# Minibinder design against a Fulvivirgaceae phospholipase D-like protein

An exposed phenylalanine marks one side of the binding site on this target, a phospholipase D-like domain-containing protein from unclassified Fulvivirgaceae.

Target sequence: MSEPMEEIAQSFRDTIEDGNFSRLEKRALKQKLEDYRQDKRALDLLRHKIFELARHHAHEHGISKIIDWLETANKILLPRKSVNGSSQVYFSPGNACLEAILTALNQAIKTINLCVFTISDDRITRAIIDSHRRGIAVKIITDNDKIYDLGSDIKAMLKAGIHIKTDDTSHHMHHKFAVIDGISVLTGSYNWTRSAAENNHENLMVTKDVAVVKNYQKEFNKLWTDPVGFPDMTY

Starting minibinder, 75 residues: MSRLERDLREVIAEMLDLIEQAEDPELRRALASLAASIQDVFAENDEEDTQENWLDVGFFAIELAREQVEEERRR

Folding the sequences together gives this model.
């Protein structure tokens, strides 16, 4: 290993011994790595060193801290664009919001929790039903008024066996959010309708910020477990 | 679906299972953060060496998290 590479490896070692990456340490490492961003051999060496350090220190700082360190260390090796936060915003009119919703539904692995005032875009309904048929646990909270549209998308989802609850309060549940796998959130002004795509100026944010996702999951659970305000919709 | 895409889904699924099983809220947070990062890396990087490395990161974290979840369960 070259002397500059040994300095980079020592910098990683210093950070794991503290159990935390400081902001200054991250910046210094990123600067040292600039000459190596395209060097496959150097990157493979550093990847190996990072795993070696993580394994050696695995029981010294608590497992959650080692997992955090490992994530941060490997992010430092990524190109600058790849370390950006995982929040993105989309706008309508146009199909950008729809495509973001369809992508999130198609990528779901375990759970889809929907708290959306209006769901009437058949393209989205098909994706929700397809997700359910893949074995994804789908839960929906939506507005009561849409239940009575006979032949509606809600009936199709109920017939498919999807668990749906409705707002039965004296006021509107006007949320437009989804929690996917407990690790991502979609939220914004965009109702899940064709009109939102075609006619309205709407926004949709997709975020994987852990604190934001945790808070939206908590809100969903609060509504989902309120049988008076949000009763089951069964056929 | 490619082999790397199948491995991605498998790694994320296992991390989500461990999040459900873990009692320690910091372990749950760390696993959720890493799962999100792995998904983002795959969405933003087509280079196979990068994708394979981040699968290895996921599997390493799974191995450690299983140790802690198993110890929690014995109590």
């Amino acid at each position: 290993m070259s002397e500059p590479m040994e300095e980079i490896a020592q910098s990683f070692r210093d950070t794991i011994e503290d159990g935390n990456f400081s902001r200054l340490e991250k910046r210094a490492l990123k600067q040292k790595l600039e000459d190596y961003r395209q060097d496959k051999r150097a990157l493979d060496l550093l990847r190996h060193k990072i795993f070696e350090l993580a394994r050696h220190h695995a029981h010294e700082h608590g497992i959650s801290k080692i997992i955090d360190w490992l994530e941060t260390a490997n992010k430092i090796l990524l190109p600058r664009k790849s370390v950006n936060g995982s929040s993105q915003v989309y706008f309508s009119p146009g199909n950008a919001c729809l495509e973001a919703i369809l992508t999130a539904l198609n990528q779901a692995i375990k759970t889809i929790n929907l708290c959306v005032f209006t769901i009437s875009d058949d393209r989205i309904t098909r994706a929700i039903i397809d997700s359910h048929r893949r074995g994804i646990a789908v839960k929906i909270i939506t507005d009561n008024d849409k239940i009575y549209d006979l032949g509606s998308d809600i009936k199709a989802m109920l017939k498919a066996g999807i668990h749906i609850k409705t707002d039965d309060t004296s006021h509107h549940m006007h949320h437009k959010f989804a929690v996917i796998d407990g690790i991502s959130v979609l939220t914004g002004s965009y109702n899940w309708t064709r009109s939102a795509a075609e006619n309205n100026h709407e926004n949709l944010m997709v975020t994987k910020d852990v604190a934001v996702v945790k808070n939206y999951q908590k809100e969903f659970n609060k509504l989902w477990t309120d049988p008076v305000g949000f009763p089951d919709m069964t056929y | 679906m490619s082999r790397l895409e199948r491995d991605l889904r498998e790694v994320i699924a296992e991390m989500l299972d461990l999040i459900e099983q873990a009692e320690d809220p910091e372990l749950r947070r760390a696993l959720a953060s890493l799962a999100a990062s792995i998904q983002d890396v795959f969405a933003e990087n087509d280079e196979e060496d990068t994708q394979e490395n981040w699968l290895d990161v996921g599997f390493f974290a799974i191995e450690l998290a299983r140790e802690q979840v198993e110890e929690e369960r014995r109590r």

All structures and binding effects described here are computed, not measured.

The binder's third helix covers that phenylalanine, target Phe51, along with target Ile63, Ile67 and Leu70. Its second helix crosses target Glu71 and reaches Lys208, while its first rests on target Ile109 and Lys110. Each variant is compared with the parent sequence, the best design up to that point, and its changes carry forward only if it ranks higher.

## 1. R9W + L34Y

The predicted effect of R9W + L34Y is neutral. Binder Trp9 gives up the arginine's hold on target Ala108 and Ile109, and nearby first-helix packing also disappears. Binder Tyr34 keeps the leucine's contacts with target Ile67 and Glu71 and adds Leu70, so gains may offset losses.

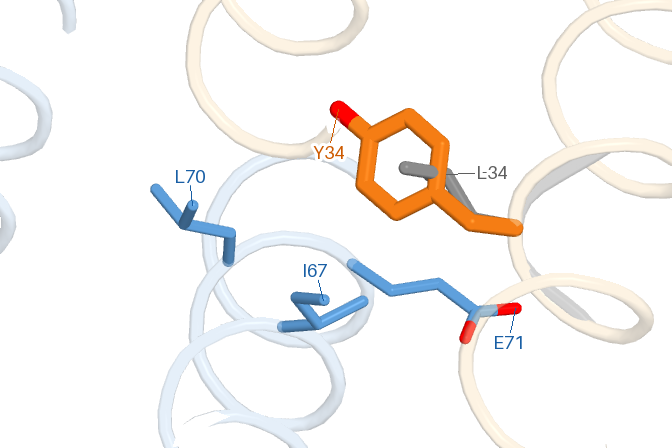
L34Y beside target Ile67, Leu70 and Glu71, with the old side chain gray, the new one orange and target residues blue. The close-ups each come from a single predicted structure, whose polar contacts are dashed; only those that persist from model to model count as bonds in the text.

## 2. A32I + A36G

A32I + A36G ranks higher and becomes the parent sequence. Binder Ala32 only grazes target Ile183 and Val210, whereas isoleucine nestles against both. Binder Gly36 surrenders most of the alanine's contact with target Lys208, and binder Arg9 gains a hydrogen bond to the backbone of target Asn106. Covering the hydrophobic patch is the likeliest benefit, although neither change is tested alone.

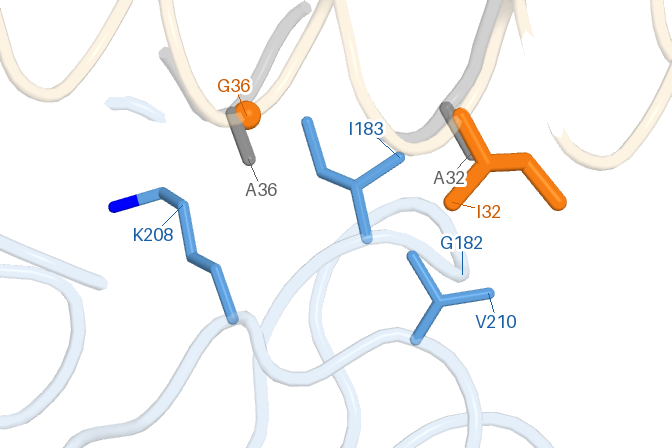
A32I and A36G with target Gly182, Ile183, Lys208 and Val210.

## 3. D40E + E67T

D40E + E67T ranks level with the parent sequence. Despite keeping its charge, binder Glu40 loses the salt bridge to target Lys208, and the shorter Thr67 drops the hydrogen bond to target His59. Binder Leu64 gains contact with target Ile66, which may compensate, or the polar links may simply contribute little.

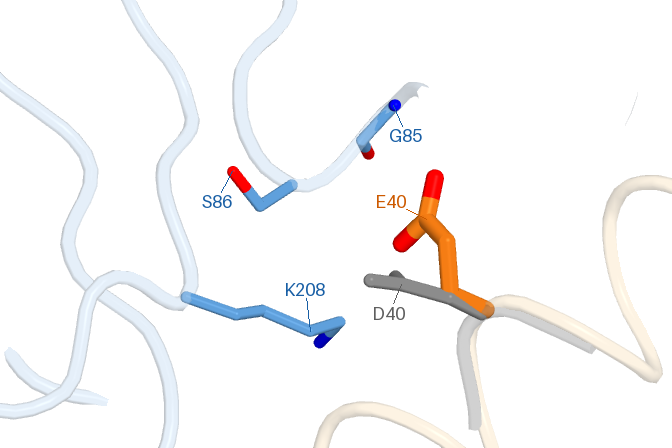
D40E near target Gly85, Ser86 and Lys208.

## 4. L34A + N45D

With L34A + N45D, the ranking hardly moves. Binder Ala34 scarcely reaches target Ile67 and Glu71, where leucine sits snugly, and binder Asp45 lacks the asparagine's hydrogen bond to target Ser82. The contacts do not make clear why these losses are tolerated.

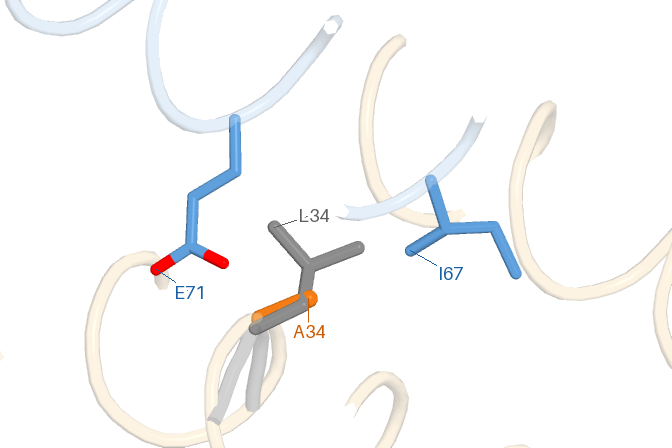
L34A opposite target Ile67 and Glu71.

## 5. R9Y + A61G

The predicted effect of R9Y + A61G is negative. Binder Tyr9 still leans on target Ile109 but loses the arginine's hydrogen bonds to the backbone of target Asn106 and Ala108. Binder Gly61 removes a methyl group from against target Ile67, and glycine also tends to destabilize helices. Either change could be responsible.

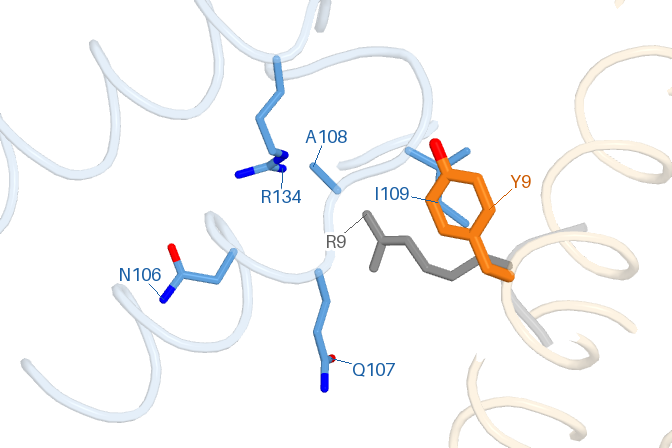
R9Y with target Asn106, Ala108, Ile109 and Arg134.

## 6. S37Y + D56Y

S37Y + D56Y has a neutral predicted effect. Binder Ser37 hydrogen-bonds to target Glu71 and Lys75, while the bulkier tyrosine instead lies against target Lys75 and Arg80. Binder Tyr56 stays on target Phe51 and adds a hydrogen bond to target Arg55. The rings seem to exchange one set of interactions for another of similar worth.

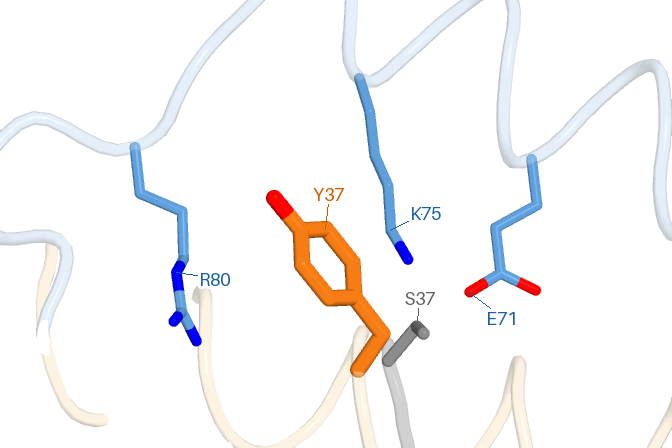
S37Y among target Glu71, Lys75 and Arg80.

## 7. D49Q + L64V

The variant D49Q + L64V ranks about the same as the parent sequence. Binder Gln49 removes a negative charge from beside target Asp44, and binder Val64 keeps contact with target Ile63 while adding Ile67. Any relief from repulsion may be offset by losses elsewhere, including the contact between binder Phe60 and target Phe51.

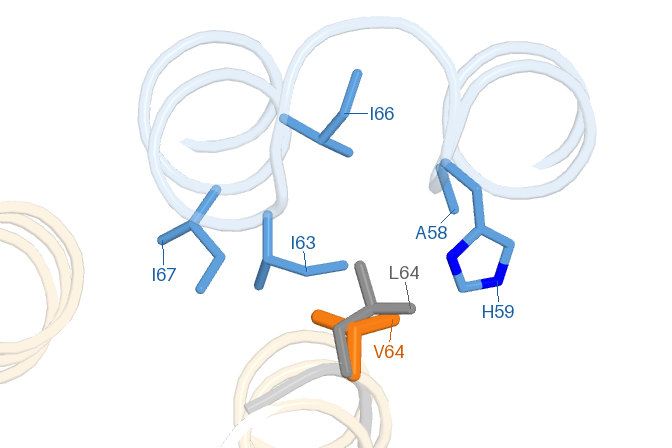
L64V beside target Ile63, Ile66 and Ile67.

## 8. N45H + A61M

N45H + A61M leaves the ranking essentially unchanged. Binder His45 trades a hydrogen bond to target Ser82 for packing against target Leu78, Pro79 and Ser82. Binder Met61 extends beyond the alanine's partner, target Ile67, to Ile66 and Leu70. There appears to be room for larger side chains here, but filling it brings no predicted gain.

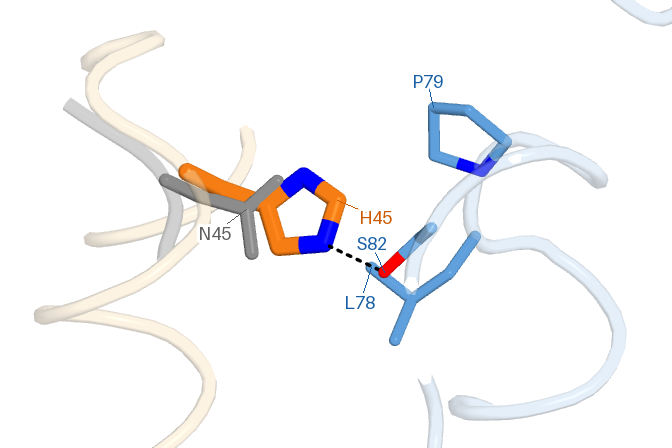
N45H with target Leu78, Pro79 and Ser82.

## 9. R9I + L64V

R9I + L64V ranks lower than the parent sequence. Binder Ile9 loses the hydrogen bonds to the target backbone and only brushes target Ile109, while binder Val64 again meets target Ile63 and Ile67. Since L64V is tolerated in variant 7, suspicion falls on R9I. Lost hydrogen bonding cannot be the whole explanation, however, because variant 1 also forfeits it, in a different background, and holds its rank.

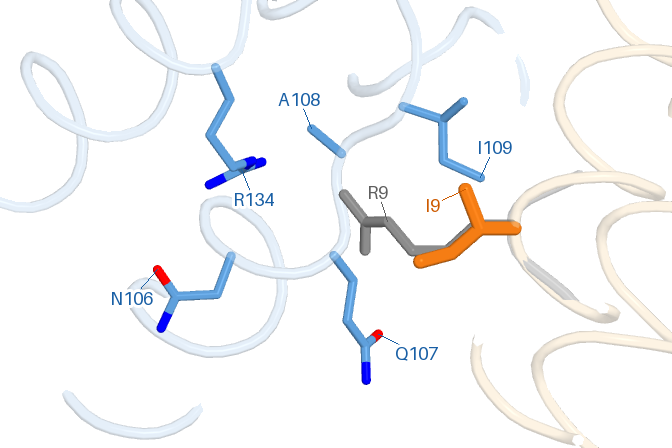
R9I near target Asn106, Ala108, Ile109 and Arg134.

## 10. S33R + E47W

For S33R + E47W, the predicted effect is neutral. Binder Arg33 replaces the serine's hydrogen bond to target Glu71 with salt bridges to target Asp68 and Glu71, but it also approaches the positive charge of target Lys75, which may cancel the benefit. Binder position 47 makes only glancing contact with either side chain.

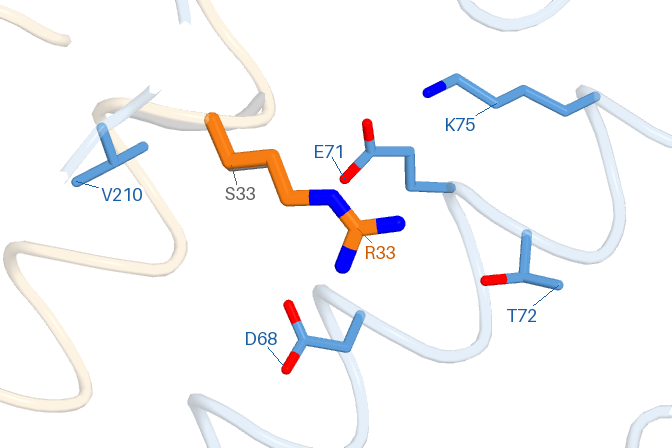
S33R among target Asp68, Glu71 and Lys75.

## 11. D46Y + F60Y

The predicted effect of D46Y + F60Y is positive, and both changes join the parent sequence. Binder Asp46 has no lasting partner, whereas tyrosine reaches from this loop onto target Leu78, Pro79 and Lys81. Binder Tyr60 keeps the phenylalanine's contacts with target Phe51, Ala54, Arg55 and Leu70, and binder Asp49 gains a salt bridge to target Arg47. An aromatic ring suits the nonpolar surfaces of leucine and proline, making the loop contact a plausible explanation, but the two changes are not separated.

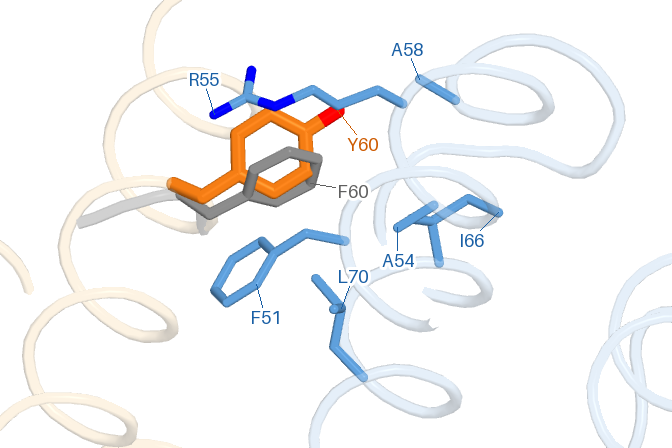
F60Y against target Phe51, Ala54, Arg55 and Leu70.

## 12. R29D + D56N

R29D + D56N ranks alongside the new parent sequence. Reversing the charge at binder position 29 moves its salt bridge from target Asp68 to Lys214 and adds contact with target Val210, apparently an even trade. Binder Asn56 rests on target Phe51 just as the aspartate does.

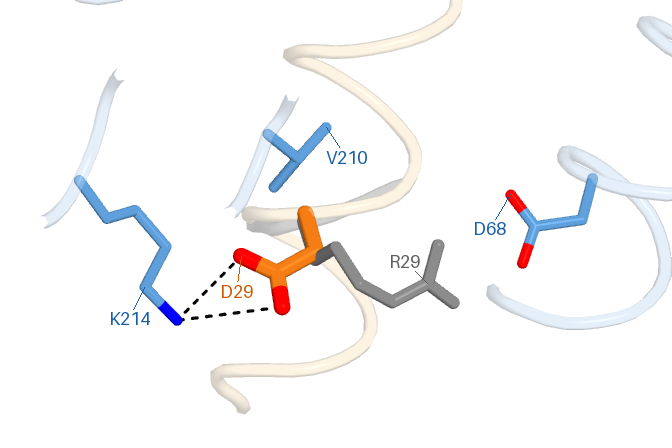
R29D with target Asp68, Val210 and Lys214.

## 13. A13S + E26D

A13S + E26D makes no appreciable difference to the ranking. Before and after, binder position 13 skims target Ile109 and Lys110, and binder position 26 skims target Ser64. The result fits conservative changes at the rim of an interface.

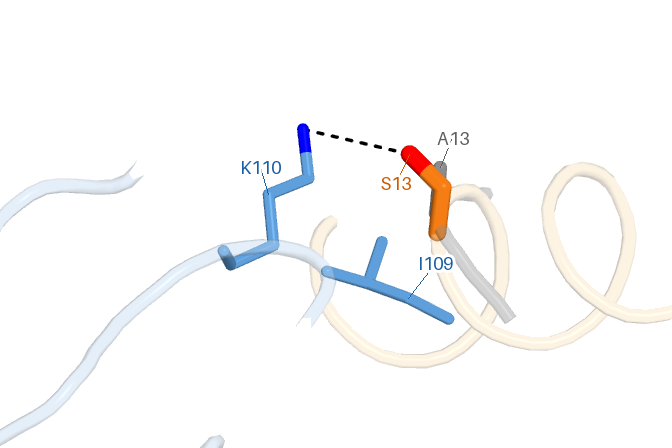
A13S beside target Ile109 and Lys110.

## 14. T50I + D56N

The pair T50I + D56N is neutral in its predicted effect. Binder Ile50 cannot make the threonine's hydrogen bond to target Arg47 and settles against target Pro79 instead. Binder Asp49 switches its salt bridge from target Arg47 to Lys40, and binder Asn56 remains on target Phe51. The replacement contacts seem to cover the losses.

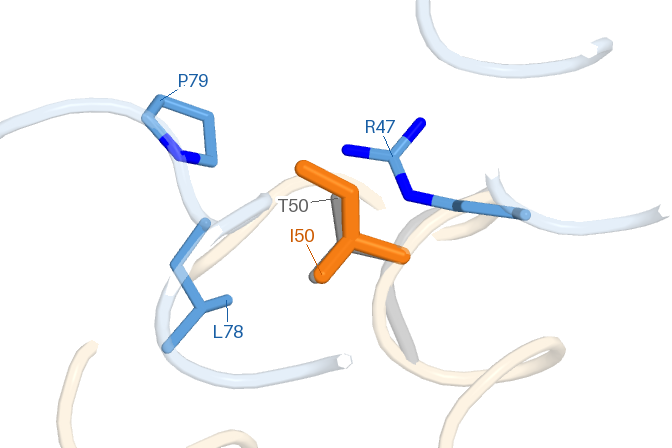
T50I near target Arg47, Leu78 and Pro79, with the old binder superimposed on the new pose.

## 15. R29E + I32M

With R29E + I32M, the design ranks lower. Binder Glu29 leaves target Asp68 for Val210 and Lys214, as the tolerated aspartate does in variant 12, which points tentatively to I32M. Yet binder Met32 keeps contact with target Ile183 and also reaches Val210, so the contacts alone do not explain the drop. A flexible methionine may cost more to hold in place than a branched isoleucine.

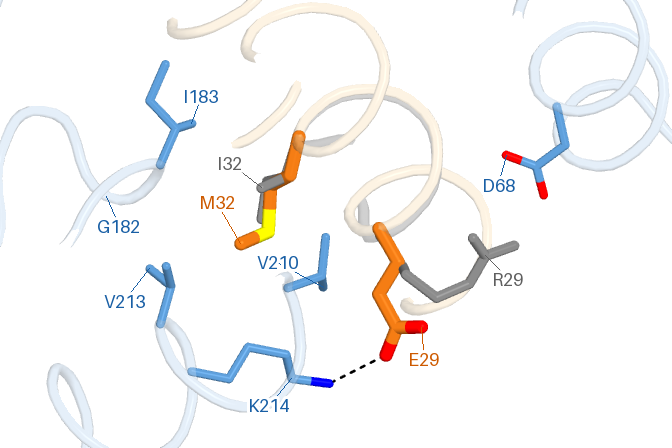
I32M and R29E with target Asp68, Ile183, Val210 and Lys214.

## 16. E26D + D56N

E26D + D56N ranks on a par with the parent sequence. Binder Asp26, like the glutamate, is at the limit of contact with target Ser64, and binder Asn56 preserves the contact with target Phe51. Together with variants 6, 12 and 14, this suggests that binder position 56 does not need a negative charge.

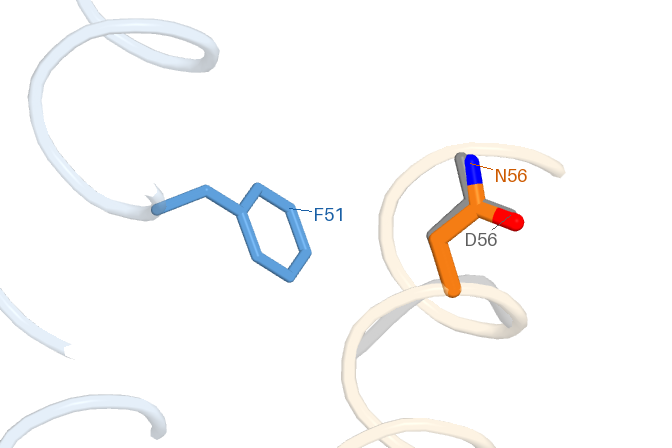
D56N against target Phe51.

## 17. E26D + A65L

The predicted effect of E26D + A65L is negligible. Binder Leu65 closes the gap that alanine leaves to target Ile63, while binder Asp26 remains peripheral. The hydrogen bond from binder Glu67 to target His59 disappears, perhaps offsetting the added hydrophobic contact.

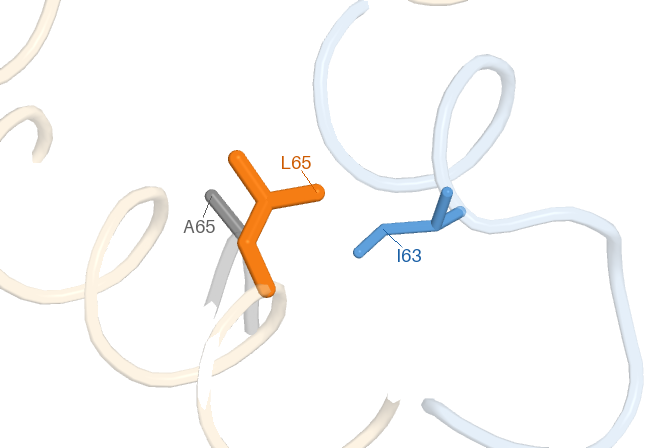
A65L beside target Ile63.

## 18. I12L + D40G

I12L + D40G ranks neither clearly higher nor lower. Binder Leu12 takes over the isoleucine's contact with target Ile109, and binder Gly40 abandons the salt bridge to target Lys208. Binder Leu16 and Ala35 gain packing against target Ile109 and Ile183, respectively. As in variant 3, the salt bridge looks replaceable.

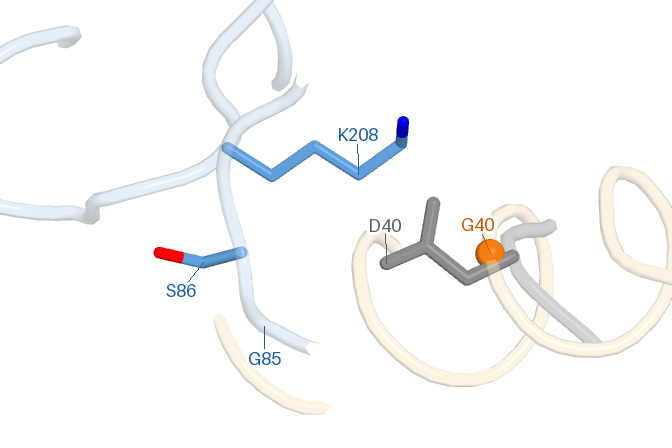
D40G near target Gly85, Ser86 and Lys208.

## The resulting design

The best design is variant 11, which carries A32I + A36G + D46Y + F60Y. It ranks far higher than the starting design, and its interface is predicted with confidence.

Final sequence: MSRLERDLREVIAEMLDLIEQAEDPELRRALISLAGSIQDVFAENYEEDTQENWLDVGFYAIELAREQVEEERRR

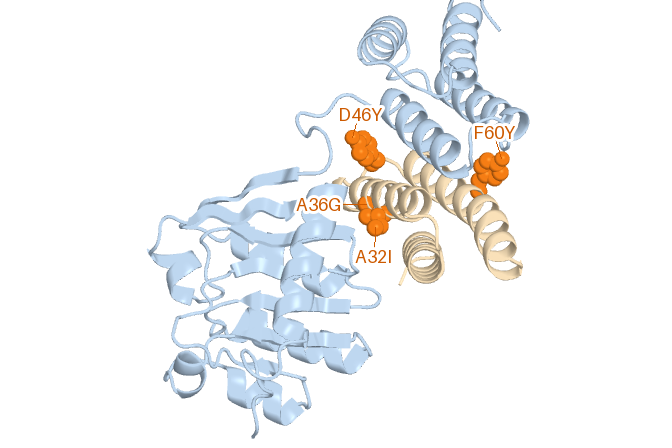
The whole final complex, with the target pale blue, the binder pale orange and side chains that differ from the start as orange spheres.

## What this target wants from a binder

The predictions favor a hydrophobic face over the target's helices. Binder Trp54 lies across target Glu71, Asn74, Lys75 and Leu78, binder Val57 and Tyr60 cover target Phe51, and binder Ala61 and Leu64 meet target Ile67 and Ile63. Trp54 and Val57 are never varied, so their importance is inferred from the structure alone.

Around this core, the favored designs reach further nonpolar patches, with a branched aliphatic side chain at binder position 32 against target Ile183 and an aromatic one at binder position 46 against target Leu78 and Pro79. These arrive together with binder Gly36 and Tyr60, respectively, so each pair is best kept intact.

The predictions tolerate different polar arrangements at binder positions 33, 37, 40 and 56, and extra salt bridges or bulk do not reliably help. They favor keeping binder Arg9 beside target Ile109. The combinations to avoid, all predicted to bind less well, are Tyr9 with Gly61, Ile9 with Val64, and Glu29 with Met32 in the binder.